The target is a DUF1400 domain-containing protein from cyanobacteria (Cyanophyceae). Its site is a largely hydrophobic surface where a central helical stretch meets the C-terminal helix and tail, with arginines at the rim.

Target sequence: MRLFSLLLRYGFASWVSAAIVFSSTSVFAAERVVLKYRAFRESIAIEDLTKFARTGEMSPDLRVNLALARQDPQTIRQSLTNTVTVDPILLDRFLNNALGELLLDEIGKTIHPPSRQANRQALRAAITLSARDRQLSLLEILQNYPTTDVEVEGDRLEAVYSQLRRLEGTLKNFLK

Starting minibinder, 64 residues: SDYEKFEDKEEAKRFLERKIRYVTRRIREVRREGEDADPEELANLEDQLEFAIAFYADVEREED

Predicted starting complex, target first:
């Protein structure tokens, strides 16, 4: 509890500042994922990914797009829905630290806006919002991404999940 | 855990110094296991050490 008090004081001030900046602008939640894999580039509705994650059911467009990209639907579904558990306050402290910024830059190679501007800020905002309930998934990061289109490098998704798992382990054991 | 007692910068620094010492000792102990060492445990301890050092630097910069 007292560690949370301290983390809240040092981390919360940083988190509040970032949230204020995003709250004072027009922020769009992502509506489409532009899936990129080698020469393949196709737009997929976030709504279709959400339904697929929830039910396993693919829209006709999603089925065709995953087949053309040679992606196994079960593997994609697991990558989207697998969660990591993180303390939101400790996570915020990490993401506003220089080490966490390197992680945001790495994830930004996979998940980024079409413009590739403000990647780190957009990812920090999306991850912070997605982790409010202490659980974080790739689907939530995409759903909360603050641009209408979010581009995803399809062959790097497992690497992002692996990095989130590594972060989960670091933060979880840090409190023990 | 005593780290729950933090109230100010000096308490945070003391916790982080203890964490750094603890994790450094654990790294040495795990490395002494040689081929029996768990590489995932070692990697996790090294990640914790990096975070603790970076966190300490942030606390130092915050001035109060």
């Amino acid at each position: 509890m007292r560690l949370f008090s301290l983390l809240l004081r040092y981390g919360f001030a940083s988190w509040v500042s970032a949230a204020i900046v995003f709250s004072s602008t027009s922020v769009f939640a992502a509506e489409r994922v532009v899936l990129k894999y080698r020469a393949f580039r196709e737009s997929i509705a976030i709504e279709d990914l959400t339904k697929f994650a929830r039910t396993g059911e693919m829209s006709p467009d999603l089925r065709v797009n995953l087949a053309l990209a040679r992606q196994d639907p079960q593997t994609i579904r697991q990558s989207l829905t697998n969660t990591v558990t993180v303390d939101p306050i400790l996570l915020d402290r990490f993401l506003n630290n220089a080490l966490g910024e390197l992680l945001l830059d790495e994830i930004g190679k996979t998940i980024h806006p079409p413009s590739r501007q403000a990647n780190r800020q957009a990812l920090r905002a999306a991850i912070t919002l997605s982790a409010r309930d202490r659980q974080l998934s790739l689907l939530e990061i995409l759903q909360n991404y603050p641009t209408t289109d979010v581009e995803v490098e399809g062959d790097r998704l497992e690497a992002v999940y692996s990095q989130l798992r590594r972060l989960e382990g670091t933060l979880k054991n840090f409190l023990k | 855990s005593d780290y729950e007692k933090f109230e100010d910068k000096e308490e945070a620094k003391r916790f982080l110094e203890r964490k750094i010492r603890y994790v450094t000792r654990r790294i040495r102990e795990v490395r002494r296991e040689g081929e029996d060492a768990d590489p995932e445990e070692l990697a996790n301890l090294e990640d914790q050490l990096e975070f603790a050092i970076a966190f300490y630097a942030d606390v130092e910069r915050e001035e109060d």

Every structure and binding outcome here is a computational prediction, and none comes from an assay.

At the start, the binder's second helix lays Phe51 against target Leu90, Phe94, Leu171 and Phe174, and Phe55 against Arg93 and Phe174. Its first helix meets the same Phe174 through Phe15, Leu16 and Lys19. Each step makes substitutions in the best binder so far, the incumbent, and is judged against it.

## Step 1: Positions 12, 19 and 51

With alanine 12 to leucine, lysine 19 to leucine and phenylalanine 51 to methionine, the predicted grip on the target loosens. In the incumbent, Ala12 has no lasting contact, Lys19 hydrogen bonds to the backbone of target Phe174 and Lys176, and Phe51 sits among hydrophobic side chains. The variant cannot be placed reliably. Losing the amine or the ring could be responsible, but the three substitutions cannot be separated. The starting design stays.

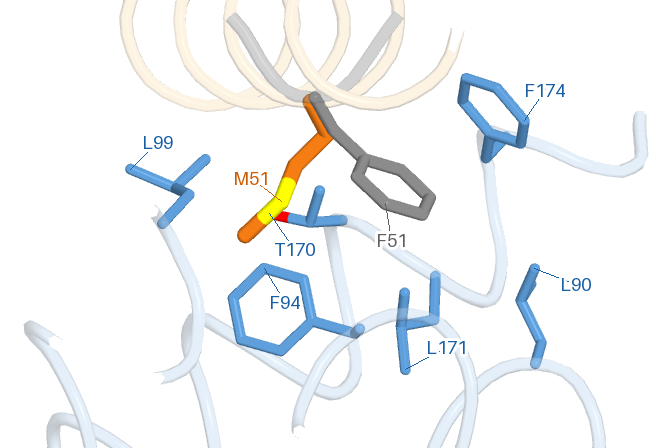
Phenylalanine 51 to methionine, laid onto the earlier pose, with the old side chain gray, the new one orange and target residues, including Leu90, Phe94 and Phe174, blue. Only one of the repeated predictions is pictured each time, with dashes for its possible hydrogen bonds; some don't hold up in repeat predictions, and the text doesn't count them.

## Step 2: Positions 4, 5 and 55

Our model estimates that glutamate 4 to serine, lysine 5 to glutamate and phenylalanine 55 to tryptophan together boost binding greatly. The pose shifts, and the binder's N-terminal loop gathers around target Arg93. Ser4 and the Ser1 backbone hydrogen bond to it, while Glu5 and Asp2 form salt bridges; previously, positions 4 and 5 hardly engaged the target. Trp55 keeps the old ring's partners and also reaches target Leu90 and Leu175. Both charge pairing and the broader ring plausibly help. All three substitutions carry forward.

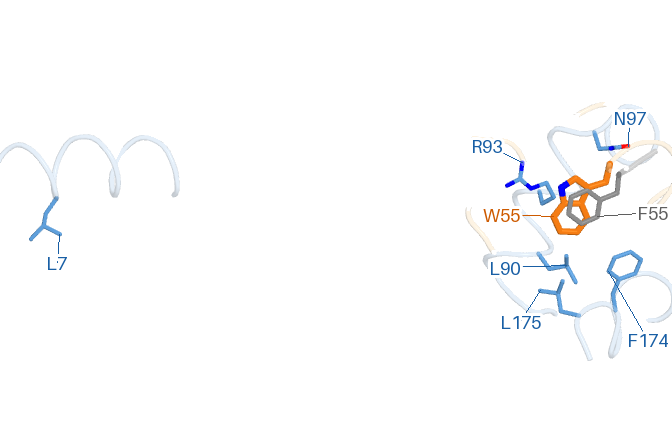
Phenylalanine 55 to tryptophan, with target Leu90, Arg93, Phe174 and Leu175.

## Step 3: Position 5

Glutamate 5 goes back to lysine; binding drops, per the model. The salt bridge to target Arg93 disappears, as does the hydrogen bond from binder Ser1, and the lysine finds no steady partner. An acid seems to suit the arginine's neighbourhood better than another positive charge, so Glu5 probably supplies part of the previous gain. It stays.

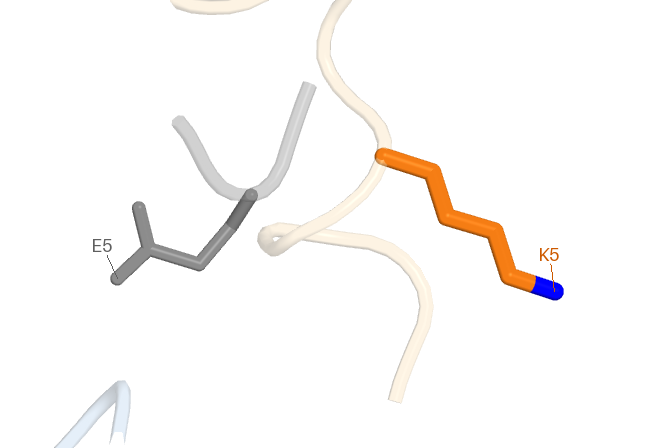
Glutamate 5 to lysine, with the old binder laid onto the new pose and no target residue near enough to draw.

## Step 4: Position 44

With asparagine 44 to threonine, the computed affinity stays about where it was. Either side chain rests against target Gly169 from the second helix, so this contact apparently accepts both small polar residues. Binder Asp58 gains a hydrogen bond to target Asn97 without evident benefit. The incumbent keeps Asn44.

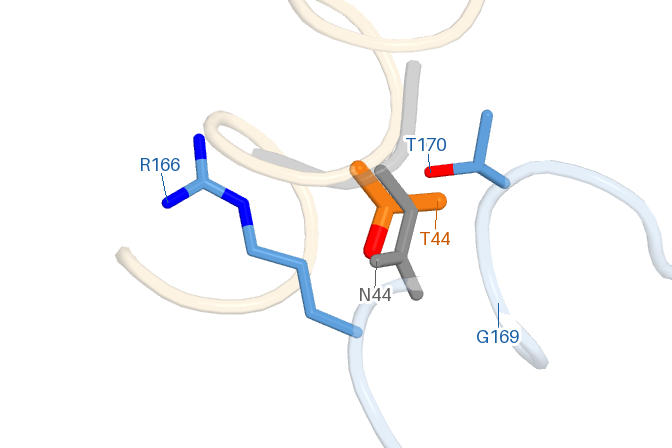
Asparagine 44 to threonine, beside target Arg166, Gly169 and Thr170.

## Step 5: Positions 19, 44 and 52

The modelled grip of the variant combining lysine 19 to glutamate, asparagine 44 to leucine and alanine 52 to isoleucine loosens sharply. No dependable pose emerges. In the incumbent, Lys19 and Ala52 both touch target Phe174, and Asn44 touches Gly169. Glutamate cannot donate the lysine's hydrogen bond to the target backbone, and isoleucine may crowd the Phe174 ring, though neither effect is isolated. All three are dropped.

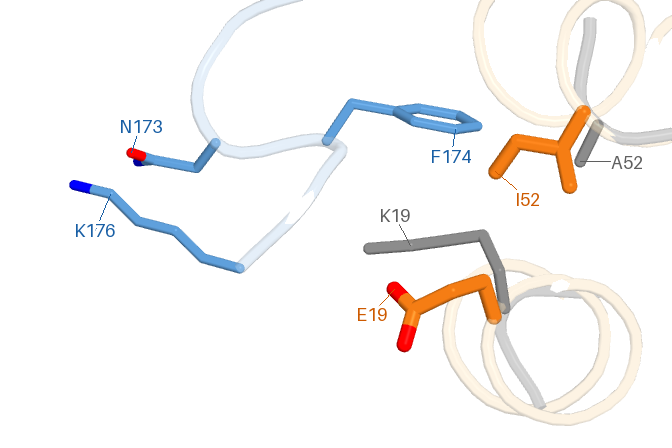
Lysine 19 to glutamate and alanine 52 to isoleucine, laid onto the earlier pose by target Asn173, Phe174 and Lys176.

## Step 6: Position 3

Our model estimates that tyrosine 3 to aspartate leaves binding essentially unchanged. The tyrosine only grazes target Arg93, and the aspartate has no stable contact. The pose shifts: binder Ser1, Asp2 and Glu5 release Arg93, while Leu16, Asn44 and Ala54 gain contacts with target Phe174, Gly169 and Asn97. These may offset each other, which suggests that the loop's salt bridges are replaceable. Tyr3 stays.

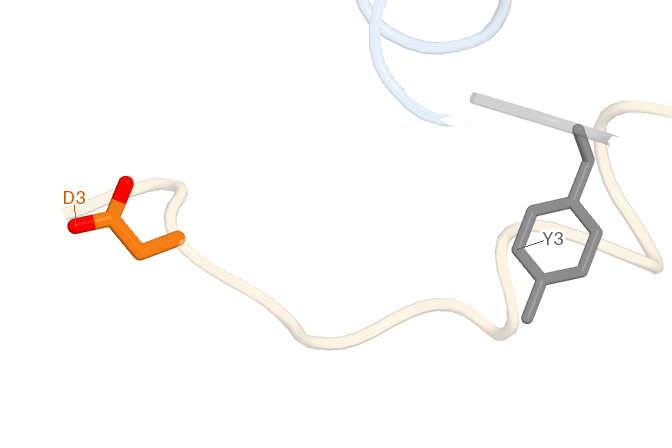
Tyrosine 3 to aspartate, with the old binder laid onto the new pose and no target residue in drawing range.

## Step 7: Position 55

Tryptophan 55 to glutamate is tried; predicted binding drops steeply. The indole lies against target Leu90, Arg93, Phe174 and Leu175, and without it the model finds no convincing placement. A glutamate might in principle pair with the arginine, but it probably pays too much for lost packing and for bringing charge among nonpolar residues. Trp55 remains.

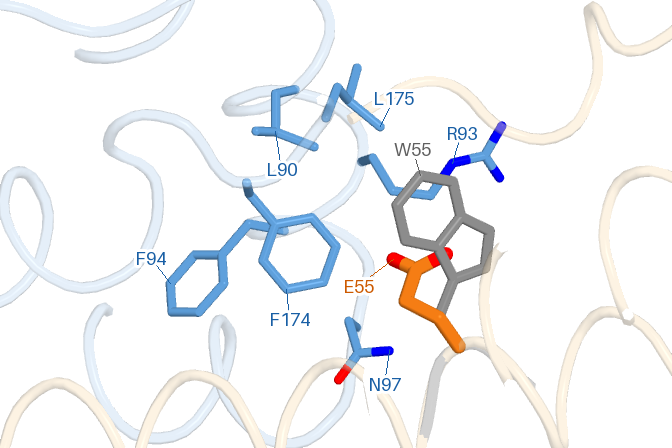
Tryptophan 55 to glutamate, laid onto the earlier pose among target Leu90, Arg93, Phe174 and Leu175.

## Step 8: Leucine at 51

With phenylalanine 51 to leucine, the expected affinity falls a long way. The incumbent's ring bridges both halves of the site, touching target Leu90, Arg93, Phe94 and Asn97 on one side and Leu171 and Phe174 on the other. The leucine variant has no trustworthy pose and is discarded. Hydrophobicity alone seems insufficient here.

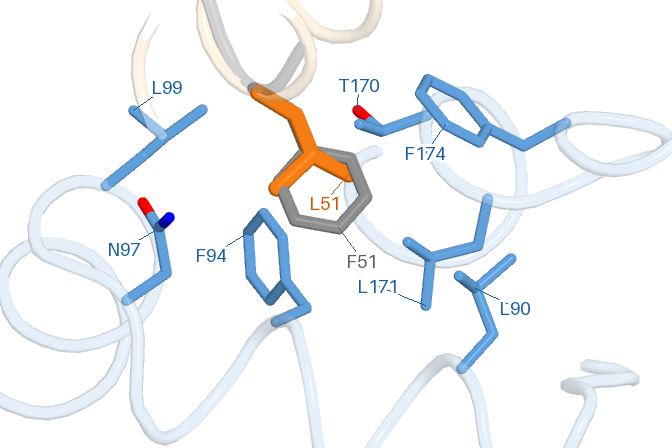
Phenylalanine 51 to leucine, laid onto the earlier pose among target Leu90, Phe94, Leu171 and Phe174.

## Step 9: Alanine at 51

The predicted grip of the phenylalanine 51 to alanine variant loosens severely. Its placement is again uncertain. A methyl group cannot span the gap between target Phe94 and Phe174, and would presumably leave a hollow in the middle of the interface. The incumbent stands.

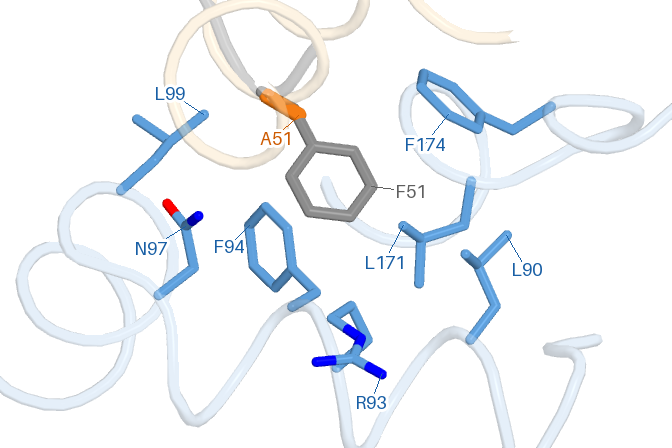
Phenylalanine 51 to alanine, laid onto the earlier pose with target Leu90, Arg93, Phe94 and Phe174.

## Step 10: Isoleucine at 51

Our model estimates that phenylalanine 51 to isoleucine greatly diminishes binding. Isoleucine offers nonpolar bulk, branched close to the backbone, yet gives no settled pose. Taken with leucine and alanine, this suggests that the pocket needs the reach and flat face of an aromatic ring. Phe51 is kept.

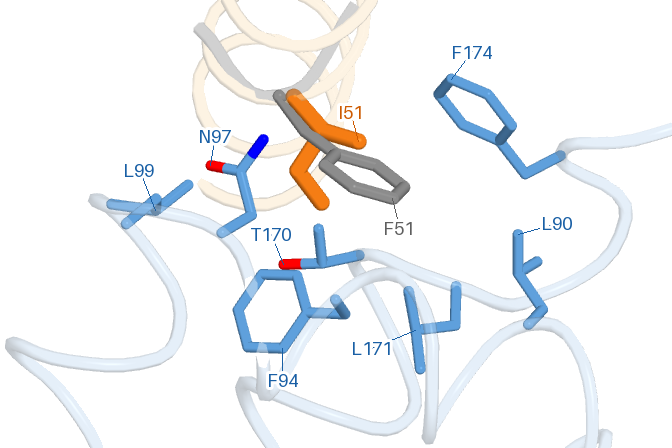
Phenylalanine 51 to isoleucine, laid onto the earlier pose with target Phe94, Leu99, Leu171 and Phe174.

## Step 11: Leucine at 58

Aspartate 58 to leucine is tried; binding drops heavily, per the model. Asp58 only brushes target Asn97 in the incumbent, yet the variant cannot be positioned with confidence. A small polar group may suit this edge of the site, but so light a contact does not explain the size of the loss. Asp58 stays.

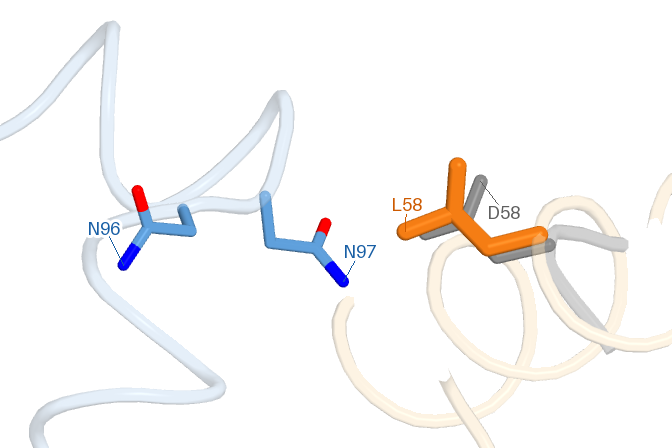
Aspartate 58 to leucine, near target Asn96 and Asn97.

## Step 12: Position 16

With leucine 16 to alanine, the computed affinity falls sharply. Leu16 makes only glancing contact with target Phe174, so the interface says little about why the variant lacks a reliable pose. Perhaps the leucine braces the binder's helices against each other. It is retained.

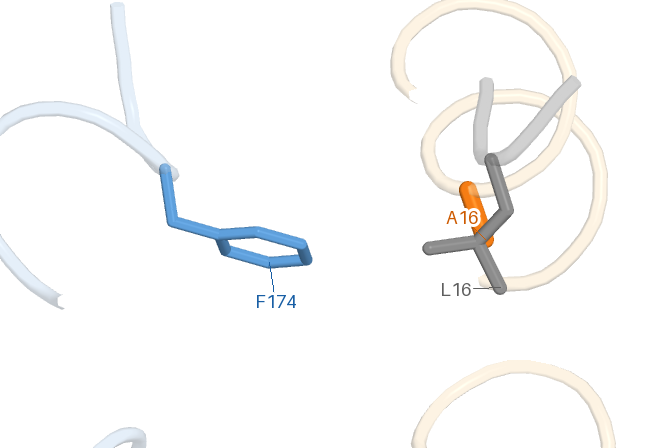
Leucine 16 to alanine, beside target Phe174.

## Step 13: Position 4

When serine 4 returns to glutamate, the modelled grip neither tightens nor loosens appreciably. The serine's hydrogen bond to target Arg93 goes, and the glutamate has no regular partner. In a shifted pose, binder Asp2 trades Arg93 for target Arg134, and binder Tyr3 meets target Asp87 and Ile89. Ser4 therefore seems to contribute little to the gain in step 2, though it remains in the incumbent.

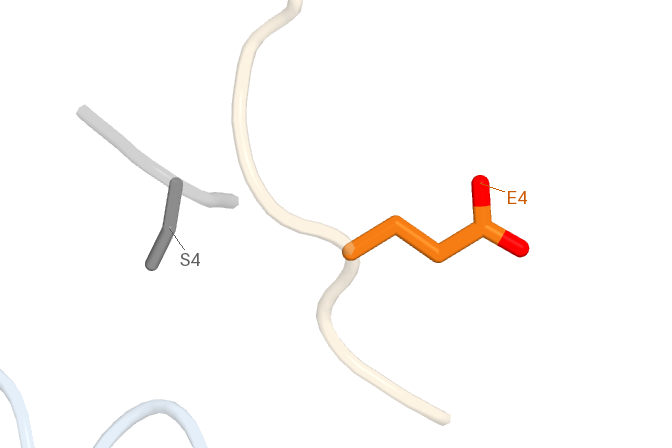
Serine 4 to glutamate, with the old binder laid onto the new pose and no target residue close enough to show.

## Step 14: Position 23

Our model estimates that valine 23 to phenylalanine boosts binding. From the first helix, valine makes no steady contact, whereas the longer ring reaches target Phe174. Binder Lys19 and Gln48 also gain hydrogen bonds to the backbone of the target's tail, although some contacts go, including that of Trp55 with target Leu175. Enclosing Phe174 more fully is the likely benefit. Phe23 carries forward.

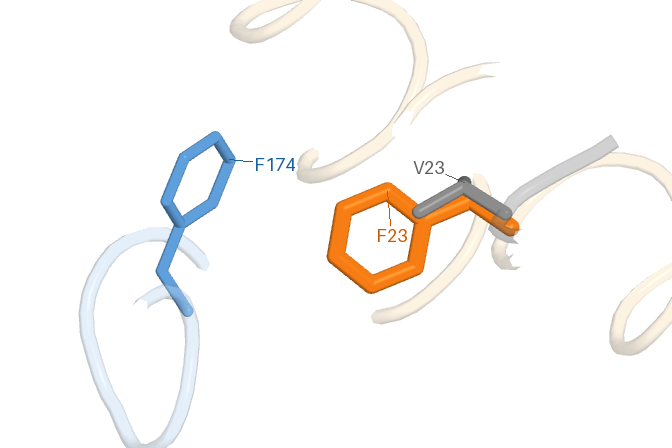
Valine 23 to phenylalanine, with target Phe174.

## Step 15: Position 2

Aspartate 2 to alanine is tried; binding rises, per the model. In the current incumbent, Asp2 forms a salt bridge with target Arg134, while the alanine merely skims Arg93. A salt bridge between binder Glu40 and target Arg165 also goes. The contacts do not explain the improvement, but the Ala2 variant becomes the incumbent.

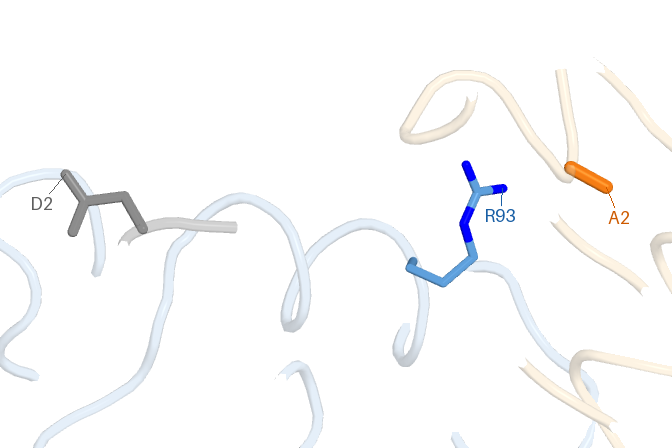
Aspartate 2 to alanine near target Arg93, with the old binder laid onto the new pose.

## Step 16: Tyrosine at 58

With aspartate 58 to tyrosine, the predicted affinity falls steeply. Asp58 by now hydrogen bonds to target Asn97. The tyrosine leans on that residue and bonds to the backbone of target Ala98, but binder Glu50 and Ala54 lose touch with target Leu99, and Ala54 loses its backbone hydrogen bond to Asn97. As with leucine, a bulkier, uncharged residue seems a poor fit, perhaps because it unseats this part of the helix. Asp58 is kept.

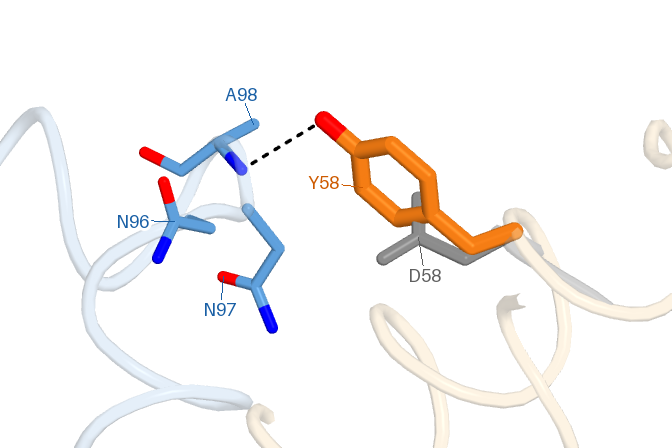
Aspartate 58 to tyrosine by target Asn96, Asn97 and Ala98, with the old binder laid onto the new pose.

## Step 17: Position 48

The computed grip of the glutamine 48 to lysine variant tightens. From the second helix, glutamine already hydrogen bonds to the backbone of target Gly169 and Lys172. Lysine keeps those bonds, adds the Thr170 backbone and lies against Phe174. The target's last helix ends here, and an ammonium group probably suits the exposed carbonyls, while the lysine's hydrocarbon stem suits the ring. Lys48 is adopted.

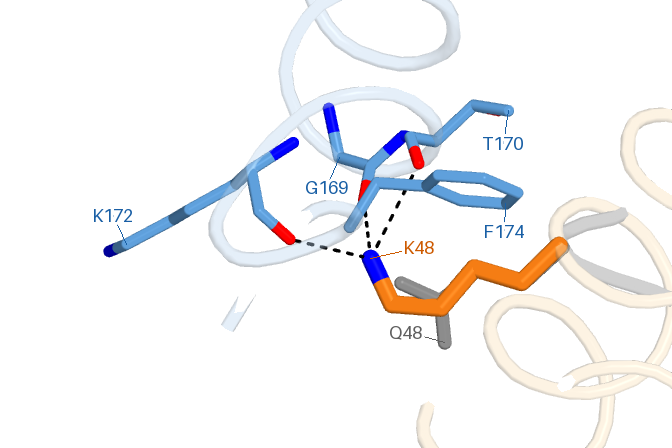
Glutamine 48 to lysine with target Gly169, Thr170, Lys172 and Phe174, the old binder laid onto the new pose.

## The resulting design

The best design is the variant from step 17, carrying Ala2, Ser4, Glu5, Phe23, Lys48 and Trp55. It is predicted to bind far better than the start, and its interface is modelled with confidence.

Final sequence: SAYSEFEDKEEAKRFLERKIRYFTRRIREVRREGEDADPEELANLEDKLEFAIAWYADVEREED

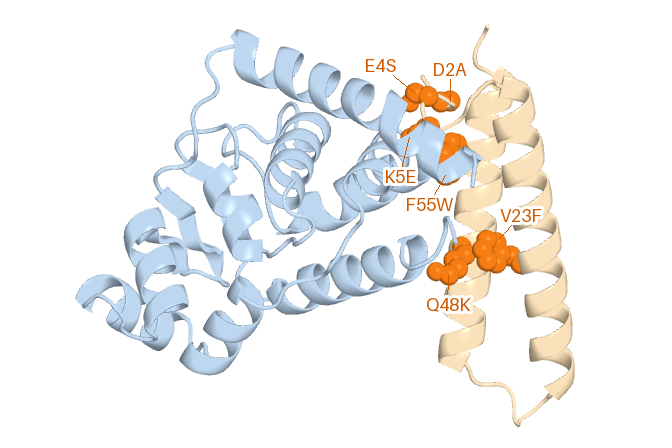
The whole final complex, with the target pale blue, the binder pale orange and side chains that differ from the start as orange spheres.

## What this target wants

The predictions favor a binder that surrounds target Phe174 with aromatic rings. Phenylalanine at binder position 51 bridges the site, tryptophan at 55 covers target Leu90 and Arg93 alongside it, and phenylalanine at 23 closes in from the first helix.

Around that core, they favor hydrogen bond donors facing the target's C-terminal backbone: lysine at 48 and probably at 19, although 19 is only ever changed with other positions. Aspartate is preferred at 58, beside target Asn97, and glutamate over lysine at 5, near target Arg93. Leucine at 16 and alanine at 2 are favored despite scant contact, while positions 3, 4 and 44 tolerate the single substitutions tried.

The predictions argue against smaller aliphatic residues at 51, an acid at 55, bulky uncharged residues at 58 and trimming Leu16 to alanine. Enlarging Ala52, next to target Phe174, also calls for caution, though that change is never tested alone.